Designing an antibody Fv against RlpA

The target is the probable endolytic peptidoglycan transglycosylase RlpA from Myxococcota.

Target sequence: MRSLVAPLCGLLGMLTAACSSGTSRPPVVPTSPASEPPSASGDSGDIQGERGRASYYSDRLAGRSTASGEPYRPGLLTAAHRKLPFGTVVDVIRADGRRVRVTINDRGPFTKGRIIDLSRKAAEAIGMIREGVVDVTVVVVSKPPSRR

Starting design, with each chain numbered sequentially: VH: DVQLQESGPSLVKPSQTLSLTCSVTGDSISNHLWSWIRKFPGNRLEYMGYVGLDDDASYNPSLKSRISITRDTSKNQYYLDLNSVTTEDTATYYCANVSLPYWGQGTLVTVSA VL: DIVLTQSPATLSVTPGNSVSLSCRASQSVMKYFHWYQQKSHESPRLLIKYASTRVSGIPSRFRGRGRGTRFRLSINSVETEDFGMYFCQQSQYDNKTFGGGTKLEIK

Predicted complex (target, then binder):
């Protein structure tokens, strides 16, 4: 059984051009950190969220365990986040309105300025593969339920 | 196939640092997150924390002021350092993969004057 | 912190009978919940991952169920090798806390 988390975003950012600066030739230059007004929403008019940069997993990490213990599967809509509980559902939204809904099942990225690493399928859904690193807003859609 | 083995002292004096090594064979430690867990007399298990990608670690809040979990990928080892131990730290210490079936055999550490 | 409360603390059973062990979480952990067995002088062994998925090599008499805050481990027709400690664990949060354990012993 393999763990997806051992060569995660730090190594992933260094190993894949798509997950960090210094990607492809010429280098893919990350844009400035997302500075969208916190009160602005692309579609709903009341979006609130965490701004930062997104990258995505290398395909070489397929099958490795994530911090939740689940294997990384590039064809599922999943992501890594530093703090959100596993099972949290978020929308990842680009400034142009493209968005994808993902479930948090891993930890990272630990690179300064990055807030989320997307599965391959999620990155494809917001058109970021060639760019490698993009500015996004992450909006919590649902958290794991609390019960008393 | 993956095997973990704890090593270190079996006896530590109060106020000293307990230092343990987990040696991993059968896979690179870069591929997984790695934990320390301890079992007290009376069969209570306590999750201590893990070390992950880029040496980031996450700790049990009750231990956070005195615990350090680190790794050395060139030796395929990871480590526990627990500072300022007391007799209440007497336990069997296990290294384990996070949420995987791989556990070391455990090592009993007694804290006694 | 997520507190896992296991009950009963001790369960005495005659081999061949069936038992059910309970674990309650102080708040939802969804499916990020696991059962371990620990026999005397052995390391813990993962039995059930993600509430209900039996690990390869674990006999079908072990079955897990539950989601959220209430979880159970059933052992149908207990065998003599099944005696020992049973622990639940959650992994939804980074501090992956364990329950206090249930001792399964021969009646």
């Amino acid at each position: 059984m393999r763990s997806l988390v051992a060569p995660l975003c730090g190594l992933l950012g260094m190993l894949t051009a798509a997950c960090s600066s210094g990607t492809s030739r010429p280098p893919v230059v990350p844009t400035s950190p997302a500075s969208e007004p916190p009160s602005a929403s692309g579609d709903s008019g009341d979006i609130q969220g965490e701004r930062g940069r997104a990258s995505y997993y290398s395909d070489r990490l397929a099958g490795r365990s994530t911090a939740s213990g689940e294997p990384y599967r590039p064809g599922l809509l999943t992501a890594a986040h530093r703090k959100l509980p596993f099972g949290t559902v978020v929308d990842v939204i680009r400034a142009d309105g493209r968005r994808v809904r993902v479930t948090i099942n891993d930890r990272g990225p630990f690179t300064k300025g990055r807030i989320i690493d997307l599965s391959r399928k999620a990155a494809e859904a917001i058109g970021m593969i060639r760019e490698g690193v993009v500015d996004v807003t992450v909006v919590v859609v649902s958290k794991p339920p609390s019960r008393r | 196939d993956v095997q973990l083995q704890e090593s270190g002292p079996s006896l530590v004096k109060p106020s000293q640092t307990l230092s343990l090594t987990c040696s991993v064979t059968g896979d690179s430690i870069s591929n997984h997150l790695w934990s320390w867990i301890r079992k007290f007399p009376g069969n209570r298990l306590e999750y201590m924390g893990y070390v992950g990608l880029d040496d980031d670690a996450s700790y049990n809040p009750s231990l956070k002021s005195r615990i350090s979990i680190t790794r050395d990928t060139s030796k395929n080892q990871y480590y526990l350092d627990l500072n300022s131990v007391t007799t209440e730290d007497t336990a069997t210490y296990y290294c384990a993969n996070v949420s995987l079936p791989y556990w070391g055999q455990g090592t009993l550490v007694t804290v006694s004057a | 912190d997520i507190v896992l409360t296991q009950s009963p603390a001790t369960l005495s059973v005659t081999p061949g009978n069936s038992v059910s062990l309970s674990c309650r979480a102080s708040q939802s952990v969804m499916k990020y919940f696991h059962w371990y067995q620990q026999k005397s002088h052995e390391s813990p062994r993962l039995l059930i991952k993600y509430a209900s998925t039996r690990v390869s090599g674990i006999p079908s008499r072990f079955r897990g169920r539950g989601r959220g805050t209430r979880f159970r481990l059933s052992i149908n027709s207990v065998e003599t090798e099944d005696f020992g400690m049973y622990f639940c664990q959650q992994s939804q949060y980074d501090n992956k806390t364990f329950g206090g354990g249930t001792k399964l012993e021969i009646k």

Every structure and outcome here comes from prediction, and none has been measured.

1. What happens when heavy Pro101 changes to Glu and light Thr53 to Glu? These residues, in CDR-H3 and CDR-L2, have no steady contact with the target. The variant ranks worse than the starting design and is dropped. No reliable pose is found. The added negative charge or the loss of proline's rigidity may be responsible, but the two changes cannot be separated.

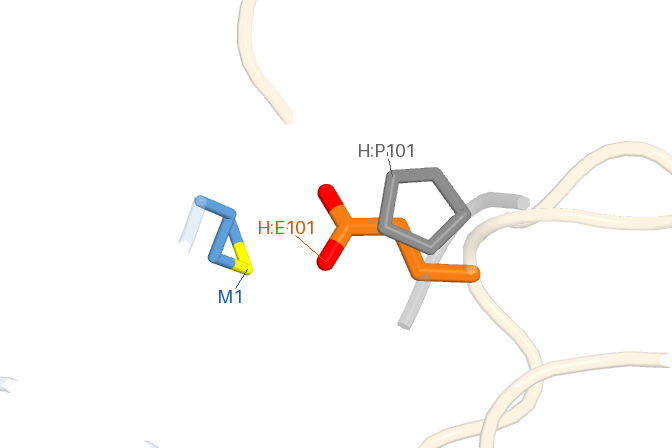
Heavy Pro101 to Glu with target Met1, showing the old side chain in gray, the new one in orange and the target in blue. Dashes in these pictures mark polar contacts in a single prediction; a bond that most other predictions lack is treated as absent in the text.

2. How does the design respond to heavy Leu53 to Trp? This CDR-H2 leucine only grazes target Val5 and Ala6. The calculation favors the change, giving a new best design so far. The pose shifts and the tryptophan lies against target Arg64, while heavy Ser99 meets target Gly69 and light Tyr32 gains a hydrogen bond to target Glu70. A broad aromatic ring probably offers arginine a better packing surface than leucine can.

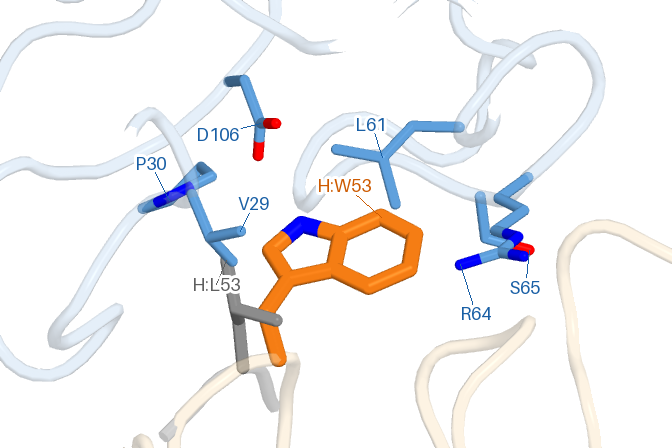
Heavy Leu53 to Trp, with target Leu61, Arg64, Ser65 and Asp106.

3. What does light Lys49 to Arg do? This framework lysine has no lasting contact with the target. The variant ranks about level with the best design so far, so lysine stays. Arginine keeps the charge and makes no steady contact either, which may explain the tie. In a shifted pose, heavy Val98 reaches target Ala67 and light Tyr32 loses its hydrogen bond to target Glu70.

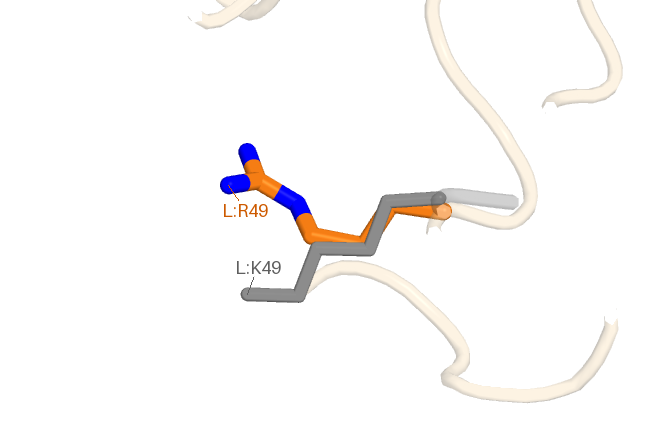
Light Lys49 to Arg, with no target residue near enough to draw.

4. What comes of heavy Ser99 to Asn with heavy Pro101 to Glu? In CDR-H3, the serine hydrogen-bonds to target Ser65 and rests on Gly69, while the proline has no regular partner. The pair ranks far lower and is discarded. The complex cannot be placed with confidence. Glu101 has now appeared in two such variants, which casts suspicion on it, though it is never tested alone.

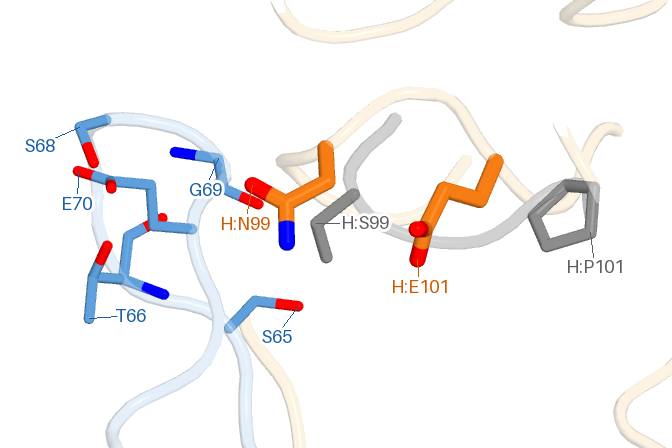
Heavy Ser99 to Asn and Pro101 to Glu, with target Ser65, Thr66 and Gly69.

5. How does heavy Trp53 to Pro fare alongside light Lys49 to Arg? The tryptophan lies against target Arg64, and the lysine has no steady contact. The calculation strongly disfavors the variant, and neither change is kept. No dependable pose emerges. Since Arg49 alone makes little difference, proline is the likely cause, removing the large ring and constraining the CDR-H2 backbone.

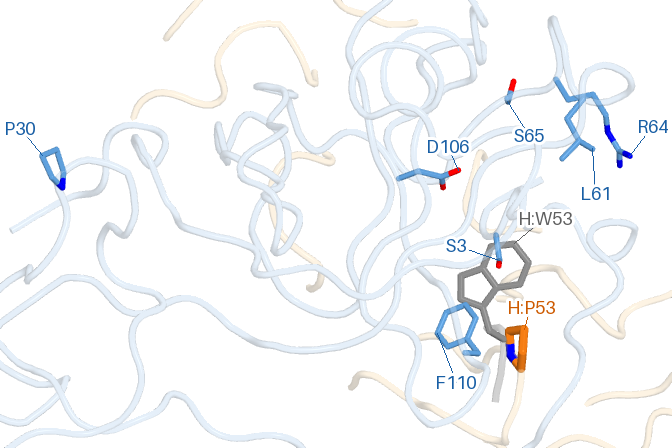
Heavy Trp53 to Pro, with target Arg64, Asp106 and Phe110.

6. What follows from heavy Ala57 to Leu and light Lys96 to Asp? The CDR-H2 alanine has no consistent contact, while the CDR-L3 lysine hydrogen-bonds to the backbone of target Ala67. This variant ranks far worse and is set aside. Its pose is uncertain. Aspartate reverses the charge and cannot donate to a backbone carbonyl as lysine can, but the bulkier leucine could also contribute.

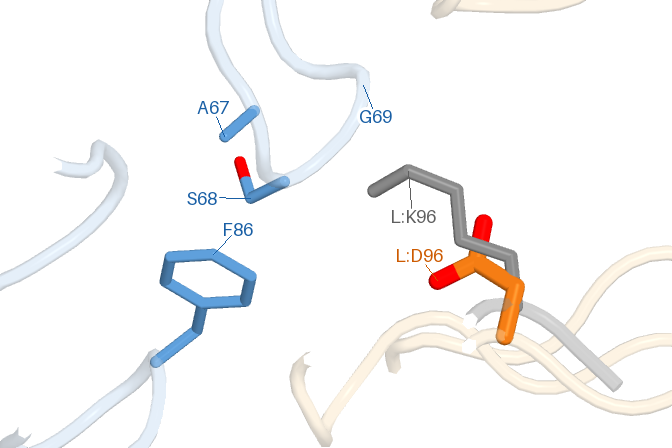
Light Lys96 to Asp, with target Ala67, Ser68 and Phe86.

7. What is the effect of heavy Tyr59 to Thr plus light Tyr50 to Ser? Heavy Tyr59, in CDR-H2, has no steady contact. Light Tyr50, in CDR-L2, packs against target Glu70 and hydrogen-bonds to the backbone of Gly69 and Glu70. The result ranks lower, so both tyrosines remain. Heavy Thr59 finds no partner, light Ser50 only brushes target Glu70, and light Tyr32 loses its bond to that glutamate as the pose moves. Lost ring packing at light 50 is a plausible cause, though it is not isolated.

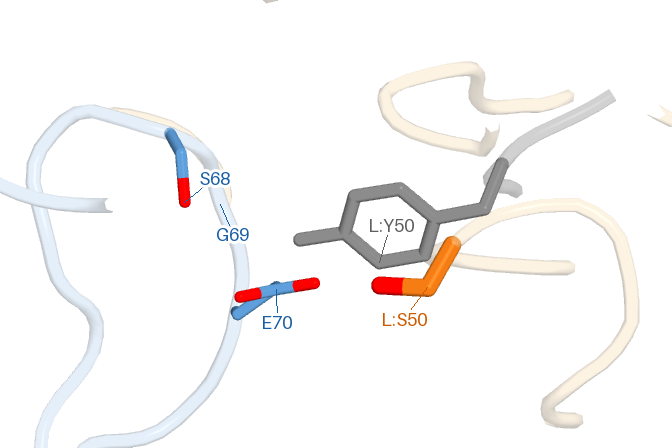
Light Tyr50 to Ser, with target Ser68, Gly69 and Glu70.

8. What happens with light Ser91 to Ala? This CDR-L3 serine hydrogen-bonds to the backbone of target Ser68. The ranking is essentially unchanged, and serine is retained. Alanine grazes target Phe86, and light Gln92 stops packing against that ring in the shifted pose. The serine's hydrogen bond appears dispensable, perhaps because it does little more than replace one to water.

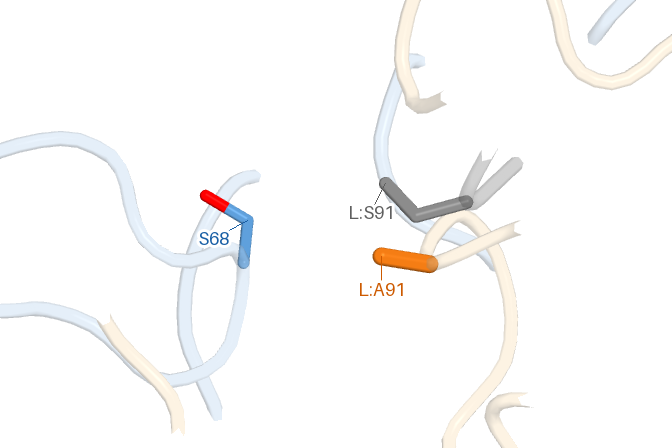
Light Ser91 to Ala, with target Ser68.

9. How does light His34 to Ser affect the design? This CDR-L1 histidine makes no steady contact with the target. The variant ranks far lower and is not carried forward. No convincing pose is found, and target contacts do not explain why. This position usually lies near the junction of the heavy and light chains, so the ring may support the binding loops.

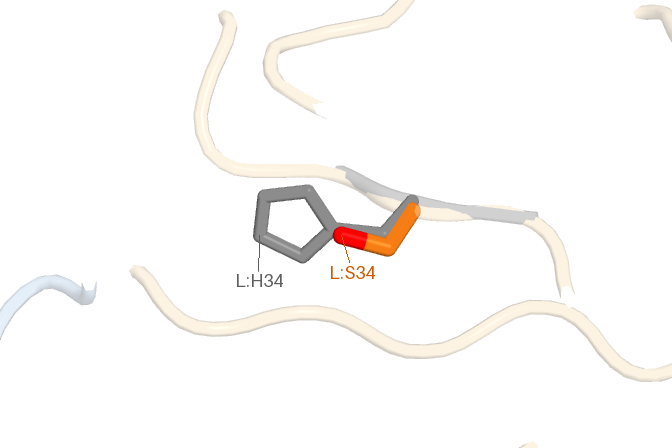
Light His34 to Ser, with no target residue within drawing range.

10. What results from heavy Tyr50 to Gly with light Asp94 to Asn? The CDR-H2 tyrosine lightly touches target Ala67 and Arg107, and the CDR-L3 aspartate forms a salt bridge with Arg107. The pair is strongly disfavored by the calculation and is dropped. The binder has no reliable placement. Asparagine cannot form the salt bridge and glycine may leave a cavity, so either loss could matter.

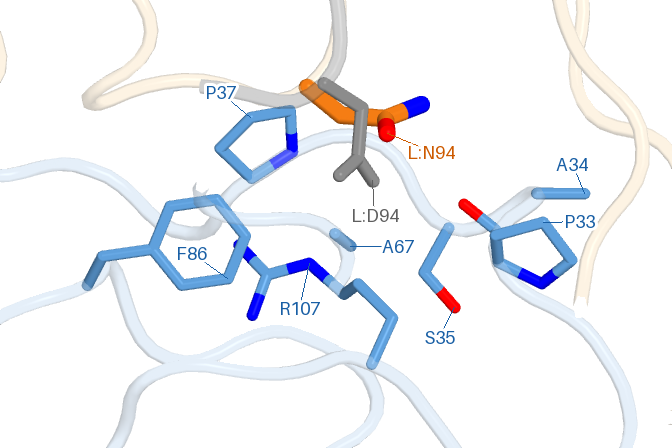
Light Asp94 to Asn, with target Ala67, Phe86 and Arg107.

11. Where does heavy Gly52 to Ala leave the design? This CDR-H2 glycine has no regular contact with the target. The change ranks worse, and glycine stays. The new methyl group just reaches target Phe110, while the pose shifts and light Gln92 loses its packing against target Phe86. That loss also occurs without penalty in trial 8, so crowding or reduced flexibility beside heavy Trp53 seems a likelier explanation.

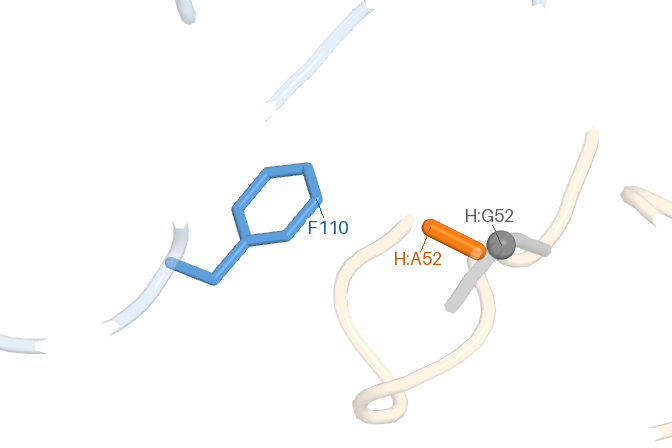
Heavy Gly52 to Ala, with target Phe110.

12. What do heavy Asp54 to Asn and heavy Asp56 to Asn do together? These CDR-H2 aspartates brush target Arg25 and Phe110, respectively. The variant ranks higher and becomes the best design so far. Heavy Asn56 packs against target Phe110 and heavy Asn54 grazes it. In the new pose, heavy Asn31 and His32 hydrogen-bond to target Ser65, while light Tyr32 loses its bond to target Glu70 and light Gln92 its packing on target Phe86. Less negative charge probably suits the nonpolar Phe110 ring, though neither change can be credited alone.

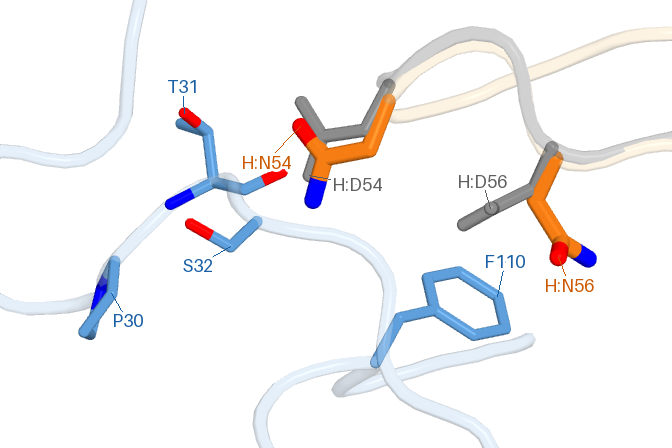
Heavy Asp54 to Asn and Asp56 to Asn, with target Pro30, Ser32 and Phe110.

13. How does the design take heavy Trp53 to Pro with light Ser91 to Ala? The tryptophan rests on target Arg64, and the serine now only skims target Ser68 and Phe86. The variant ranks far worse and is discarded. Proline packs against target Phe110 and alanine grazes Phe86. Light Gln27 reaches target Ser146, but heavy Leu33 leaves target Ser65 and Thr66, and heavy Ser99 loses its bond to Ser65. Because Ala91 is neutral in an earlier design, proline is again the likelier cause.

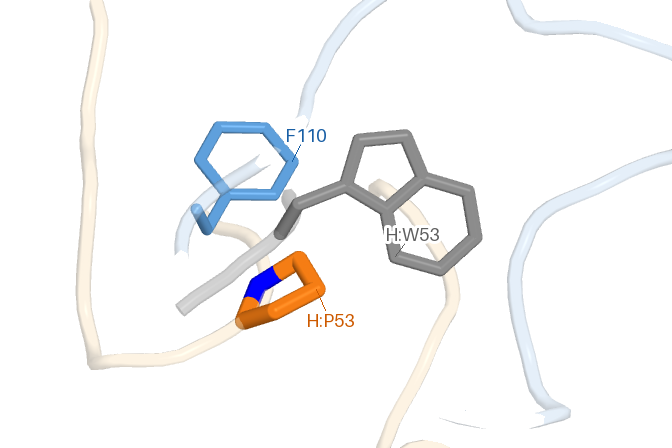
Heavy Trp53 to Pro, with target Phe110.

14. What comes of heavy Asn54 to Asp and light Tyr50 to Phe? The asparagine grazes target Phe110, while the tyrosine packs against target Glu70 and hydrogen-bonds to the backbone of Ser68 and Glu70. The pair ranks better, making this the best design so far. Light Phe50 covers target Gly69 and Glu70, and heavy Asp54 and Trp53 both pack against target Phe110. Light Tyr32 regains its bond to target Glu70, while heavy Asn31, His32 and Leu33 lose their contacts with target Ser65. Neither change is isolated, but the result suggests that the ring at light 50 matters more than its hydroxyl, and that heavy 54 need not be neutral.

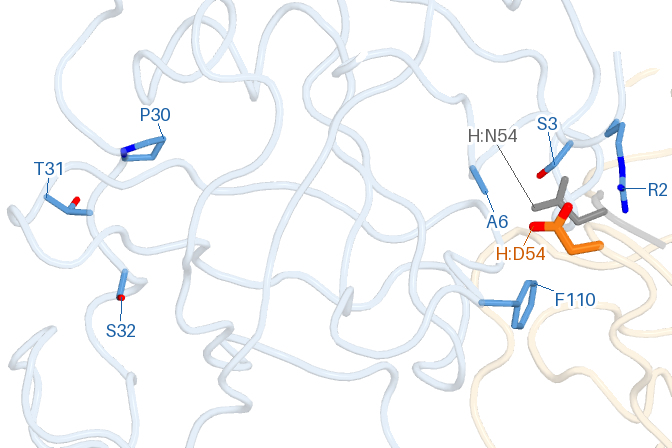
Heavy Asn54 to Asp, with target Arg2, Ser3 and Phe110.

15. What is the result of heavy Trp53 to Pro with heavy Ser99 to Asn? The tryptophan now packs against target Leu4, Arg107 and Phe110 and hydrogen-bonds to Asp106. The serine lightly touches target Ser65, Thr66 and Gly69. The calculation disfavors the pair, and neither is kept. In a shifted pose, asparagine bonds to the backbone of target Ala67 and rests on Gly69, but proline only brushes target Ser3 and Phe110. Losing the tryptophan's broad contact probably outweighs anything the asparagine adds.

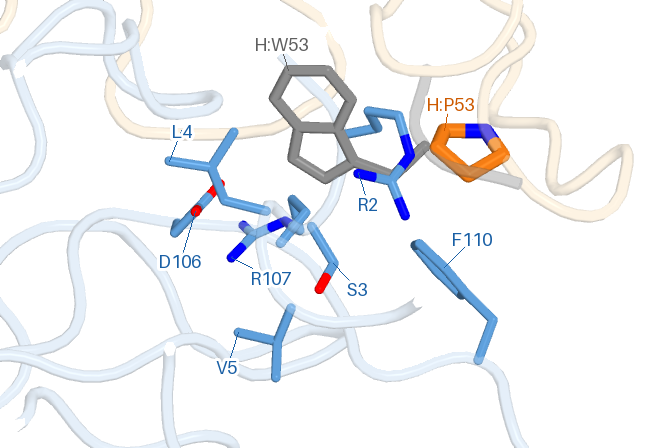
Heavy Trp53 to Pro, with target Leu4, Asp106, Arg107 and Phe110.

16. How do heavy Asn31 to Thr and heavy Leu33 to Ile fare? In CDR-H1, the asparagine grazes target Arg64 and the leucine packs against target Ala67. The variant ranks lower and is dropped. Threonine packs against Arg64 and isoleucine keeps the Ala67 contact. As the pose shifts, heavy Trp53 meets target Arg25 and light Lys96 bonds to the backbone of target Ala67. These gains do not explain the outcome, although two side chains that branch close to the backbone might strain the loop.

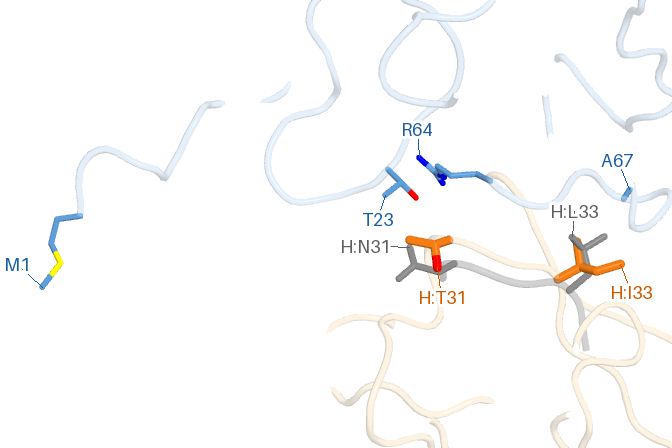
Heavy Asn31 to Thr and Leu33 to Ile, with target Arg64 and Ala67.

The best design overall comes from trial 14. It ranks far higher than the start and has a confidently predicted interface. It carries heavy Leu53 to Trp, heavy Asp56 to Asn and light Tyr50 to Phe, with heavy 54 back at its original Asp.

Final design: VH: DVQLQESGPSLVKPSQTLSLTCSVTGDSISNHLWSWIRKFPGNRLEYMGYVGWDDNASYNPSLKSRISITRDTSKNQYYLDLNSVTTEDTATYYCANVSLPYWGQGTLVTVSA VL: DIVLTQSPATLSVTPGNSVSLSCRASQSVMKYFHWYQQKSHESPRLLIKFASTRVSGIPSRFRGRGRGTRFRLSINSVETEDFGMYFCQQSQYDNKTFGGGTKLEIK

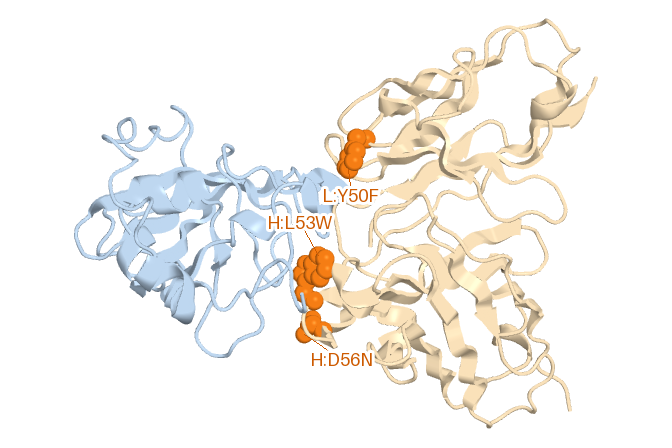
The final complex, with the target in pale blue, the binder in pale orange and the side chains that differ from the start as orange spheres.

Against this target, the predictions favor a large aromatic residue at heavy 53, where Trp reaches target Leu4, Asp106, Arg107 and Phe110. They favor glycine at heavy 52 and, in the combinations tried, neutral Asn at heavy 56 against target Phe110. Heavy Leu33 supplies a nonpolar contact with target Ala67.

In the light chain, the favored designs keep an aromatic ring at position 50 over target Gly69 and Glu70, with no apparent need for a hydroxyl. They also keep two salt bridges, light Lys31 to target Glu70 and light Asp94 to target Arg107. Light Tyr32, Met30 and Tyr93 cover target Pro85 to Gly87, and light Gln92 hydrogen-bonds to the backbone of Phe86. Light Gln27, Ser28 and Met30 meet target Pro144 to Ser146. Most of these light-chain contacts are modelled but never tested by a change.

The predictions disfavor Ala at heavy 52 and Ser at light 34, even though the original residues have no steady target contact. They also disfavor every variant with Pro at heavy 53, Glu at heavy 101, Ser at light 50, Asn at light 94 or Asp at light 96, although each of these appears only alongside another change.